# A nanobody against a Rhodobacterales lysozyme inhibitor domain

The surface this nanobody covers is a patch of β-strands and adjoining loops, where aromatic and aliphatic side chains lie among charged residues and exposed backbone. It belongs to a C-type lysozyme inhibitor domain-containing protein from Rhodobacterales. Every structure and binding outcome described here is computed, not measured.

Target sequence: MRSKDLVLSAGLVLCAGVAMADEMPQMTPAPEVFHYVCDRGVGIDAVYTGTDDAPAAVIYAEGRLISMSQAVSASGARYAEAAGASGYEWWTKGDTATLSYFDANYGESVTLFAFCNVAE

Starting nanobody: ELQLVESGGGLVQAGGSLTVSCAASGFSVRIADLHWSRQAPGKERELVATILGAGFTYYADTVKGRFTISRDNAKNTLYLQMNSLKPEDTAMYYCARGEFDDDEFDYWGQGTQVTVSG

In silico complex, binder last:
Amino acid sequence: MRSKDLVLSAGLVLCAGVAMADEMPQMTPAPEVFHYVCDRGVGIDAVYTGTDDAPAAVIYAEGRLISMSQAVSASGARYAEAAGASGYEWWTKGDTATLSYFDANYGESVTLFAFCNVAE
Amino acid sequence: ELQLVESGGGLVQAGGSLTVSCAASGFSVRIADLHWSRQAPGKERELVATILGAGFTYYADTVKGRFTISRDNAKNTLYLQMNSLKPEDTAMYYCARGEFDDDEFDYWGQGTQVTVSG
Repeated sequence: MRSKDLVLSAGLVLCAGVAMADEMPQMTPAPEVFHYVCDRGVGIDAVYTGTDDAPAAVIYAEGRLISMSQAVSASGARYAEAAGASGYEWWTKGDTATLSYFDANYGESVTLFAFCNVAE
Repeated sequence: ELQLVESGGGLVQAGGSLTVSCAASGFSVRIADLHWSRQAPGKERELVATILGAGFTYYADTVKGRFTISRDNAKNTLYLQMNSLKPEDTAMYYCARGEFDDDEFDYWGQGTQVTVSG
């Protein structure tokens, strides 16, 4: 009869924090896939992600997905796989783009596919 | 032929809002880098806002938080929503197409006048 002290449950009341929907399920639009066609008919697909303050891109090229962040550029938008290290670079200008590879040992980029255009 | 045609300018009181539009023809706004620039009397043209084909947006510090660039791909139209307008926002507003961070854009509209009184 008196064995039910209290334990009850103050702890259970903490489940009142079960308004635990800290986030509600939301349907967000699927990101757009940009289909580029480059020289010799090579296809490269891109999805642009991130925020206006931290733009990013994921591209499918050379048989793999390549995750990139925006890097400094003189014109257009440039995305790099690795800041300050060797890696792929994706440089967009309007509806055109270029895929290159930056070699950090020489501080130079080699163009892999030029004249990539968004296919309509 | 590529064309950009601005509209929606007018006279508005300080603190008010106005949306200007730019109808594009000859290319798709979905994939282009597009910009709003403005030129006040006696001043140089300044970049106000940019939207990239990828959808990222950029704003001049003087308008950030008050202006919003957007596009409607179905209408092939670029917009600039201007809120909390100030007299110093008075200018001819131009839409333009060109590379982001370029000194010169390759296509410009004829502009629409926005005048903020008060």

Numbering is sequential along each chain and follows no antibody scheme. All three of the binder's recognition loops, CDR1, CDR2 and CDR3, meet the target. Each trial mutates the current lead, the best design so far, which is initially the starting nanobody.

## CDR1 and CDR2 across the strands and loops

Trial 1 makes D33→Y in CDR1, and the modelled interaction gets weaker. The aspartate hydrogen-bonds to the backbone of target G94, in a loop. A tyrosine is probably too long to take over that bond, but the variant cannot be placed reliably on the target, so its contacts are unknown.

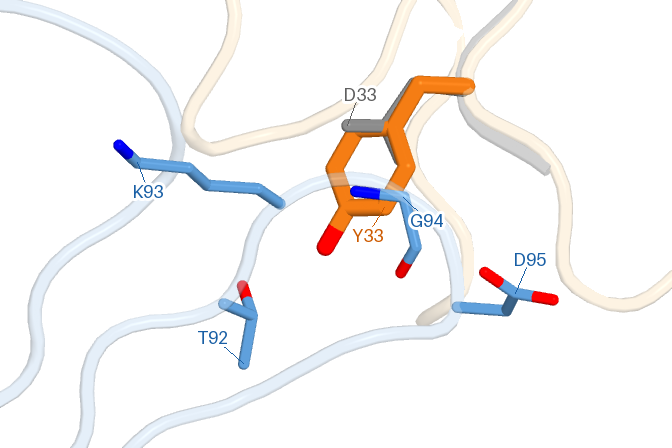
D33→Y is laid onto the earlier design's pose near target K93, G94 and D95, with the old side chain gray, the new one orange and target residues blue. In every panel, a dashed line is a polar contact in that particular model; the text follows the consensus of the predictions, so the two can differ.

In trial 2, the CDR2 pair L52→Y + Y58→V underperforms in silico. Binder L52 only grazes target A77, while binder Y58 hydrogen-bonds to target Q70, something a valine side chain cannot do. With no dependable pose for the variant, either that loss or the added bulk at position 52 could be responsible.

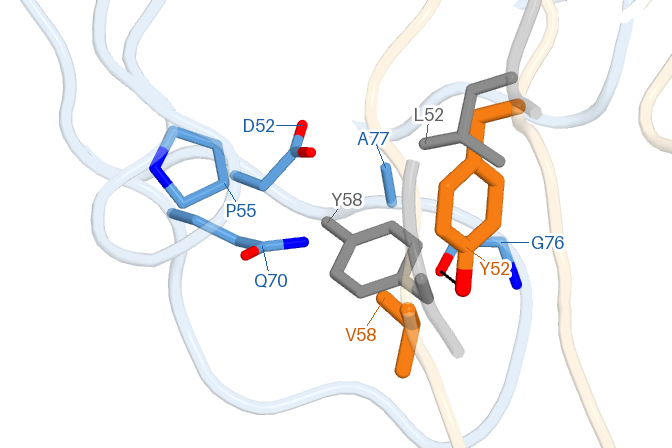
L52→Y + Y58→V is shown with target Q70, G76 and A77.

Computed binding goes down in trial 3, with A54→K + F56→V. In the current lead, both CDR2 residues rest against target Y48, and the phenylalanine also reaches target T49, T51 and P55. The variant's placement is uncertain. A long charged chain may fit poorly where alanine sits, and valine offers much less surface than a ring.

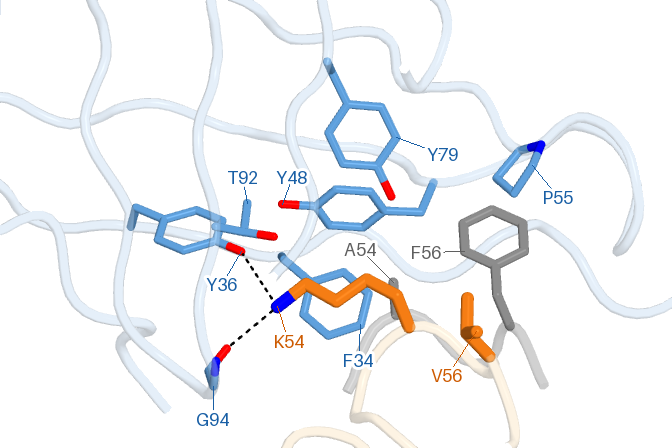
A54→K + F56→V appears beside target Y48, P55 and Y79.

Trial 4 combines R30→K + I31→L in CDR1 and weakens the modelled interaction. Binder R30 forms a salt bridge with target E32, and binder I31 lies against target D95 and V118. Both mutations preserve chemical class while changing shape, yet no convincing pose emerges to show what is disturbed.

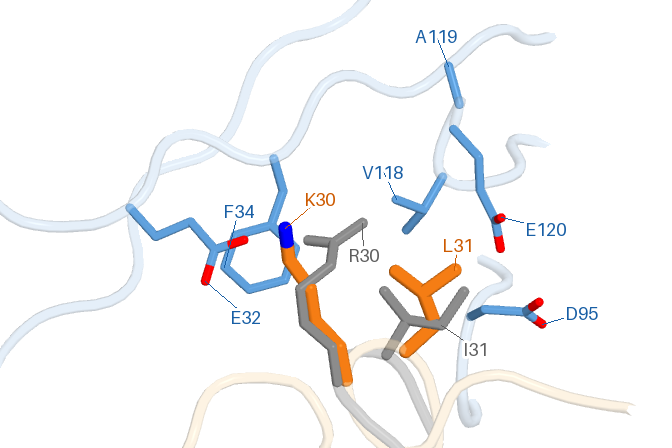
R30→K + I31→L is overlaid on the earlier design's pose near target E32, D95 and V118.

Trial 5 takes I31→L alone, and computed binding stays about level, so the mutation is not kept. The pose shifts, and leucine retains the contacts with target D95 and V118, adds target F34 and makes a backbone-to-backbone hydrogen bond with D95. These extra contacts bring no clear benefit. Because leucine is tolerated, the loss in trial 4 probably comes from R30→K or from the combination.

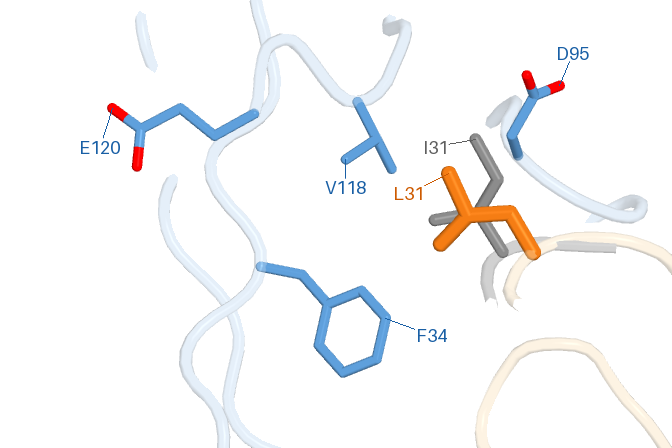
I31→L is shown among target F34, D95, V118 and E120.

With I31→K + D33→F, trial 6 underperforms in silico. One mutation puts a charge where isoleucine meets target D95 and V118, and the other removes the carboxylate that bonds to target G94. The variant has no trustworthy pose, and although the result echoes trial 1, either mutation could contribute.

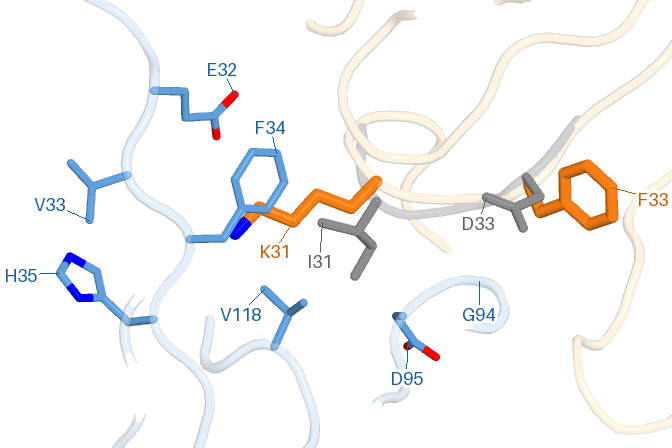
I31→K + D33→F is laid onto the earlier design's pose beside target F34, G94, D95 and V118.

Trial 7 adds a hydroxyl in CDR2 through F56→Y, and computed binding falls. The phenylalanine ring nestles among target Y48, T49, T51 and P55. That space may offer a hydroxyl neither room nor a suitable partner, though the variant is not positioned firmly enough to tell.

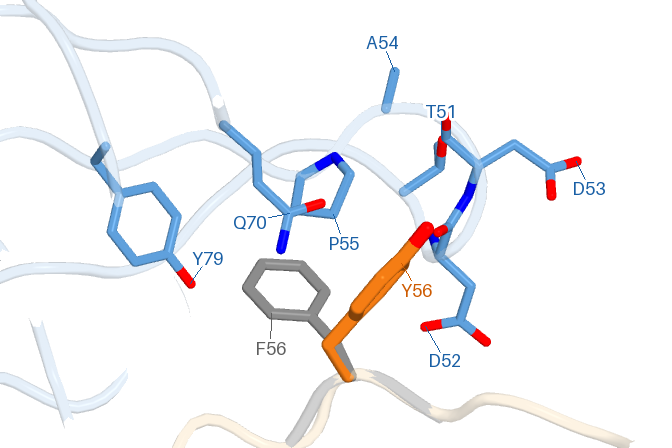
F56→Y is overlaid on the earlier design's pose near target T51, P55, Q70 and Y79.

Trial 8 introduces G53→M in CDR2, and the modelled interaction gets much stronger. Glycine, lacking a side chain, scarcely reaches target F34. Methionine lies against target F34, Y48, G94, D95 and V118, while binder I31 gives up its own contact with V118. The flexible, nonpolar chain plausibly fills a gap between the strands and the loop, burying hydrophobic surface. This variant becomes the current lead.

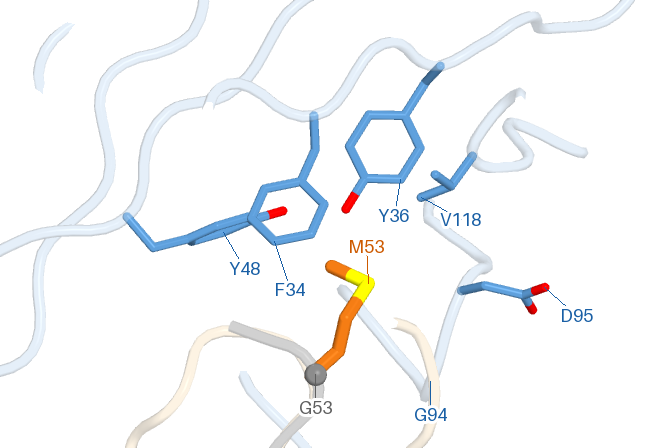
G53→M is shown with target F34, Y48, G94, D95 and V118.

## CDR2, CDR3 and the loop around target S75

Trial 9, T57→K + D101→G, outperforms the current lead in silico. In CDR2, lysine keeps the backbone hydrogen bond to target D52 but loses the one made by threonine's side chain. In CDR3, the aspartate touches and hydrogen-bonds to target S75, whereas glycine only brushes target A74 and S75.

These contacts do not explain the gain. A positive charge may suit the acidic target, or glycine may relax CDR3, and neither mutation is tested alone. Both are carried forward alongside M53.

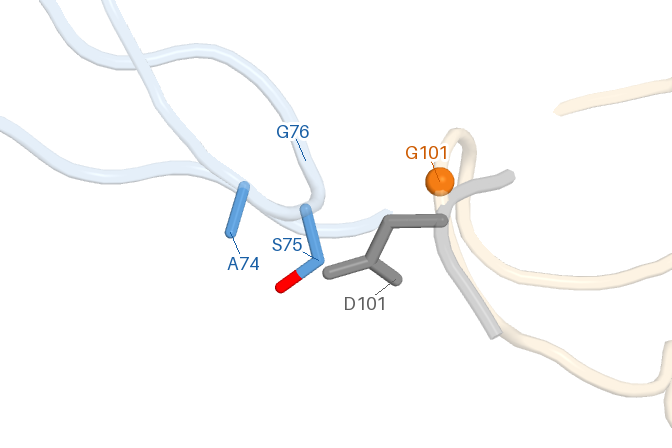
D101→G appears next to target A74, S75 and G76.

In trial 10, F56→D + F100→S sends computed binding sharply down. Binder F56, which in the current lead also touches target Y79, gives way to an aspartate that only touches target P55 and hydrogen-bonds to Y79. In CDR3, the backbone bond between F100 and target G76 is replaced by a bond from serine to target D95. The pose shifts, with binder G101 bonding to target T96 and binder E99 leaving target K93. The new polar contacts apparently cannot repay what is lost.

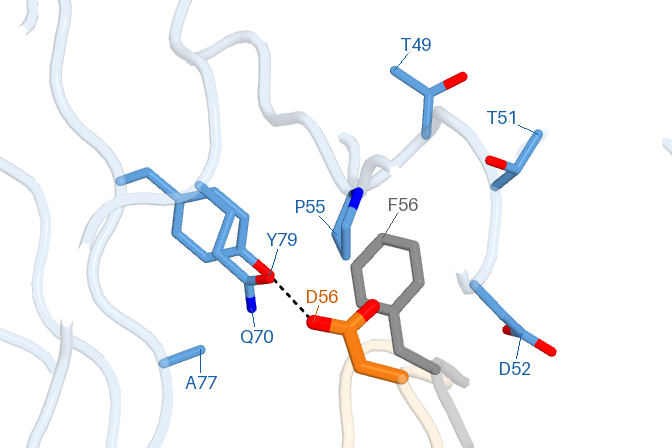
F56→D is shown among target T49, T51, P55 and Y79.

Trial 11 pairs L52→W in CDR2 with D102→R in CDR3, and the modelled interaction weakens. Neither position has much direct contact: tryptophan skims target G76 where leucine skims A77, and arginine loses the aspartate's faint touch on target S75. Elsewhere, however, the hydrogen bonds from binder Y58 to target Q70 and from binder F100 to target G76 disappear. This suggests that added bulk can unsettle neighbouring contacts.

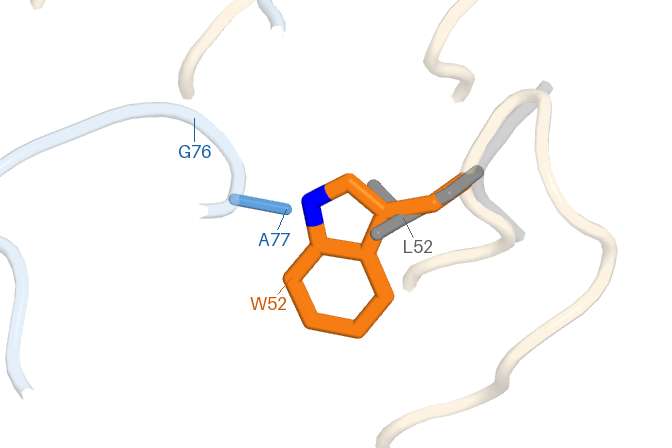
L52→W appears beside target G76 and A77.

## The aromatic strand residues and the loop at target G94

Trial 12 makes M53→S, which underperforms in silico. Serine hydrogen-bonds to the backbone of target G94 but gives up methionine's packing against target F34, G94, D95 and V118. Binder I31 regains V118, while binder D33 stops packing against G94. One polar bond seems a poor exchange for covering this largely nonpolar patch.

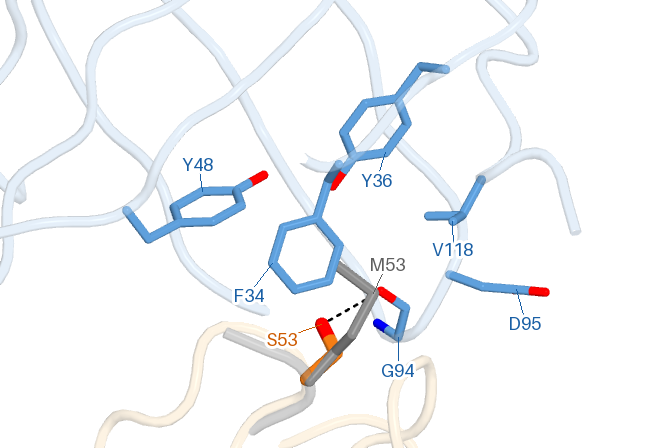
M53→S is shown with target F34, G94, D95 and V118.

With F56→I + Y58→R in trial 13, the modelled interaction gets much weaker. Isoleucine retains only target P55 from the ring's partners. Arginine bonds to the backbone of target G76 in place of tyrosine's bond to target Q70, and binder F100 loses its own bond to G76. A new salt bridge from binder R30 to target E120 does not make up the difference.

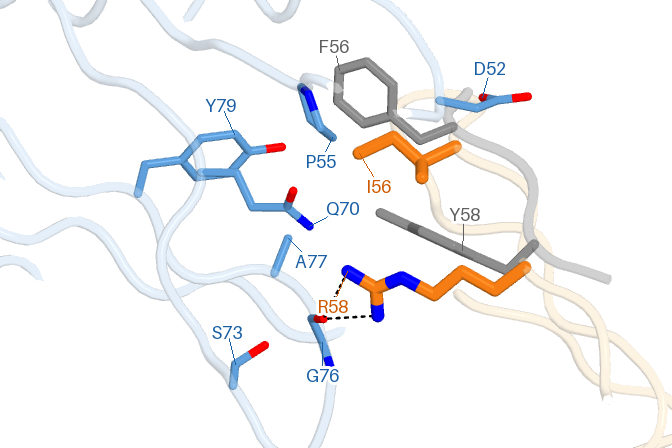
F56→I + Y58→R appears near target P55, Q70, G76 and Y79.

Trial 14 tests F56→S, and computed binding drops steeply. Serine makes only glancing contact with target P55 and Y79, and the adjacent binder K57 loses its backbone bond to target D52. The ring may therefore both bury surface and hold this stretch of CDR2 in position.

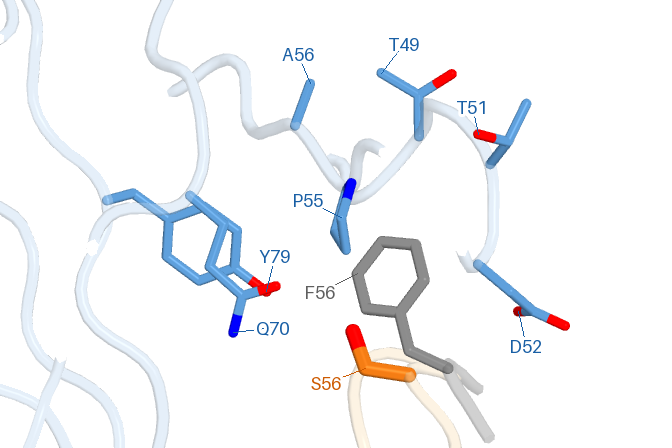
F56→S is shown beside target D52, P55 and Y79.

D33→L, in trial 15, underperforms by a wide margin in silico. In the current lead, the aspartate sits against target G94 and bonds to its backbone, whereas the leucine variant finds no reliable placement. Leucine branches much like aspartate but is nonpolar. Read with trial 1, this points to a need for the short polar group, beyond simply avoiding bulk.

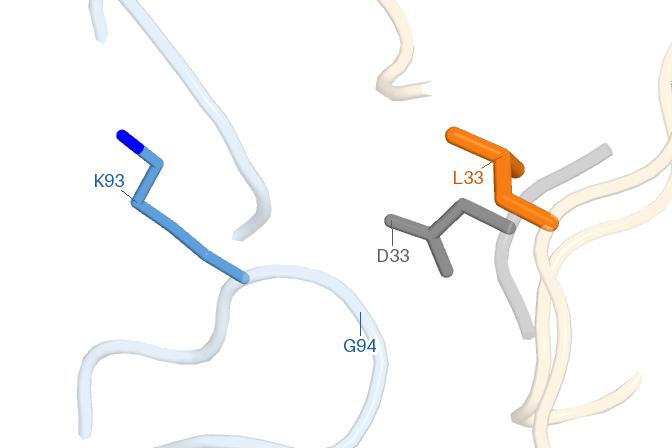
D33→L appears next to target K93 and G94.

Trial 16 isolates F56→I, and the modelled interaction becomes far weaker. Isoleucine again touches only target P55, leaving target Y48, T49, T51 and Y79. This mutation is thus enough for a large loss like that in trial 13, and the separate effect of Y58→R remains unknown. Hydrophobicity alone appears insufficient without the ring's reach and flat shape.

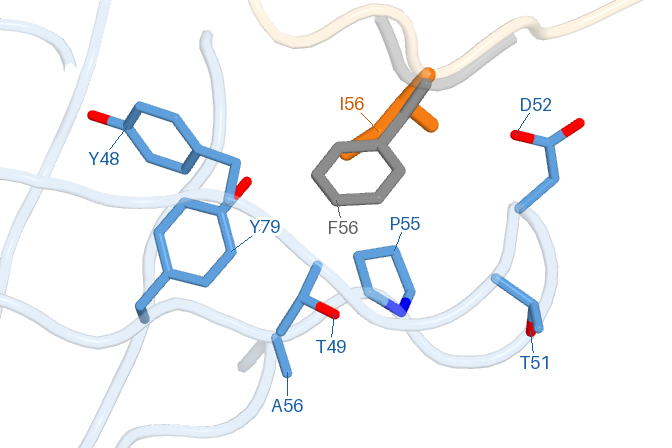
F56→I is shown among target Y48, T49, T51, P55 and Y79.

Trial 17 applies M53→G, and computed binding goes far down. Packing against target F34, G94, D95 and V118 dwindles to a slight touch on F34. This mirrors trial 8 and indicates that methionine still matters with binder K57 and G101 in place.

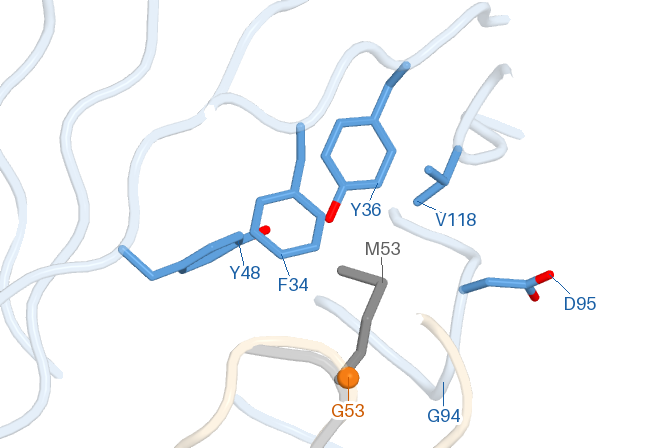
M53→G appears with target F34, G94, D95 and V118.

## The whole interface

The best design overall is the lead from trial 9, carrying G53→M + T57→K + D101→G. It far outperforms the starting nanobody in silico, and its interface is predicted with moderate confidence.

Final nanobody: ELQLVESGGGLVQAGGSLTVSCAASGFSVRIADLHWSRQAPGKERELVATILMAGFKYYADTVKGRFTISRDNAKNTLYLQMNSLKPEDTAMYYCARGEFGDDEFDYWGQGTQVTVSG

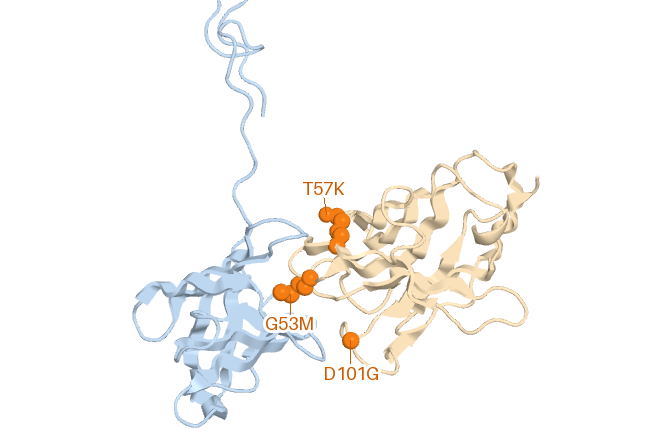
The whole final complex shows the target in pale blue and the binder in pale orange, with side chains that differ from the start as orange spheres.

The predictions favor a binder built around two nonpolar CDR2 residues and one polar CDR1 residue. Position 53 does best with a long, flexible side chain, methionine, reaching target F34 and V118. Position 56 calls for phenylalanine against target Y48, T49, T51, P55 and Y79, and position 33 for aspartate at the backbone of target G94.

With less certainty, since the evidence comes from paired mutations, they favor keeping binder R30 opposite target E32, a small A54 against target Y48, Y58 bonded to target Q70 and the backbone of F100 bonded to target G76. Binder K57 and G101 are favored as a pair, and position 31 accepts isoleucine or leucine. The changes to avoid, by these predictions, are shrinking position 53, putting a nonpolar or aromatic residue at 33, probably enlarging 52, and replacing the phenylalanine at 56, even with tyrosine.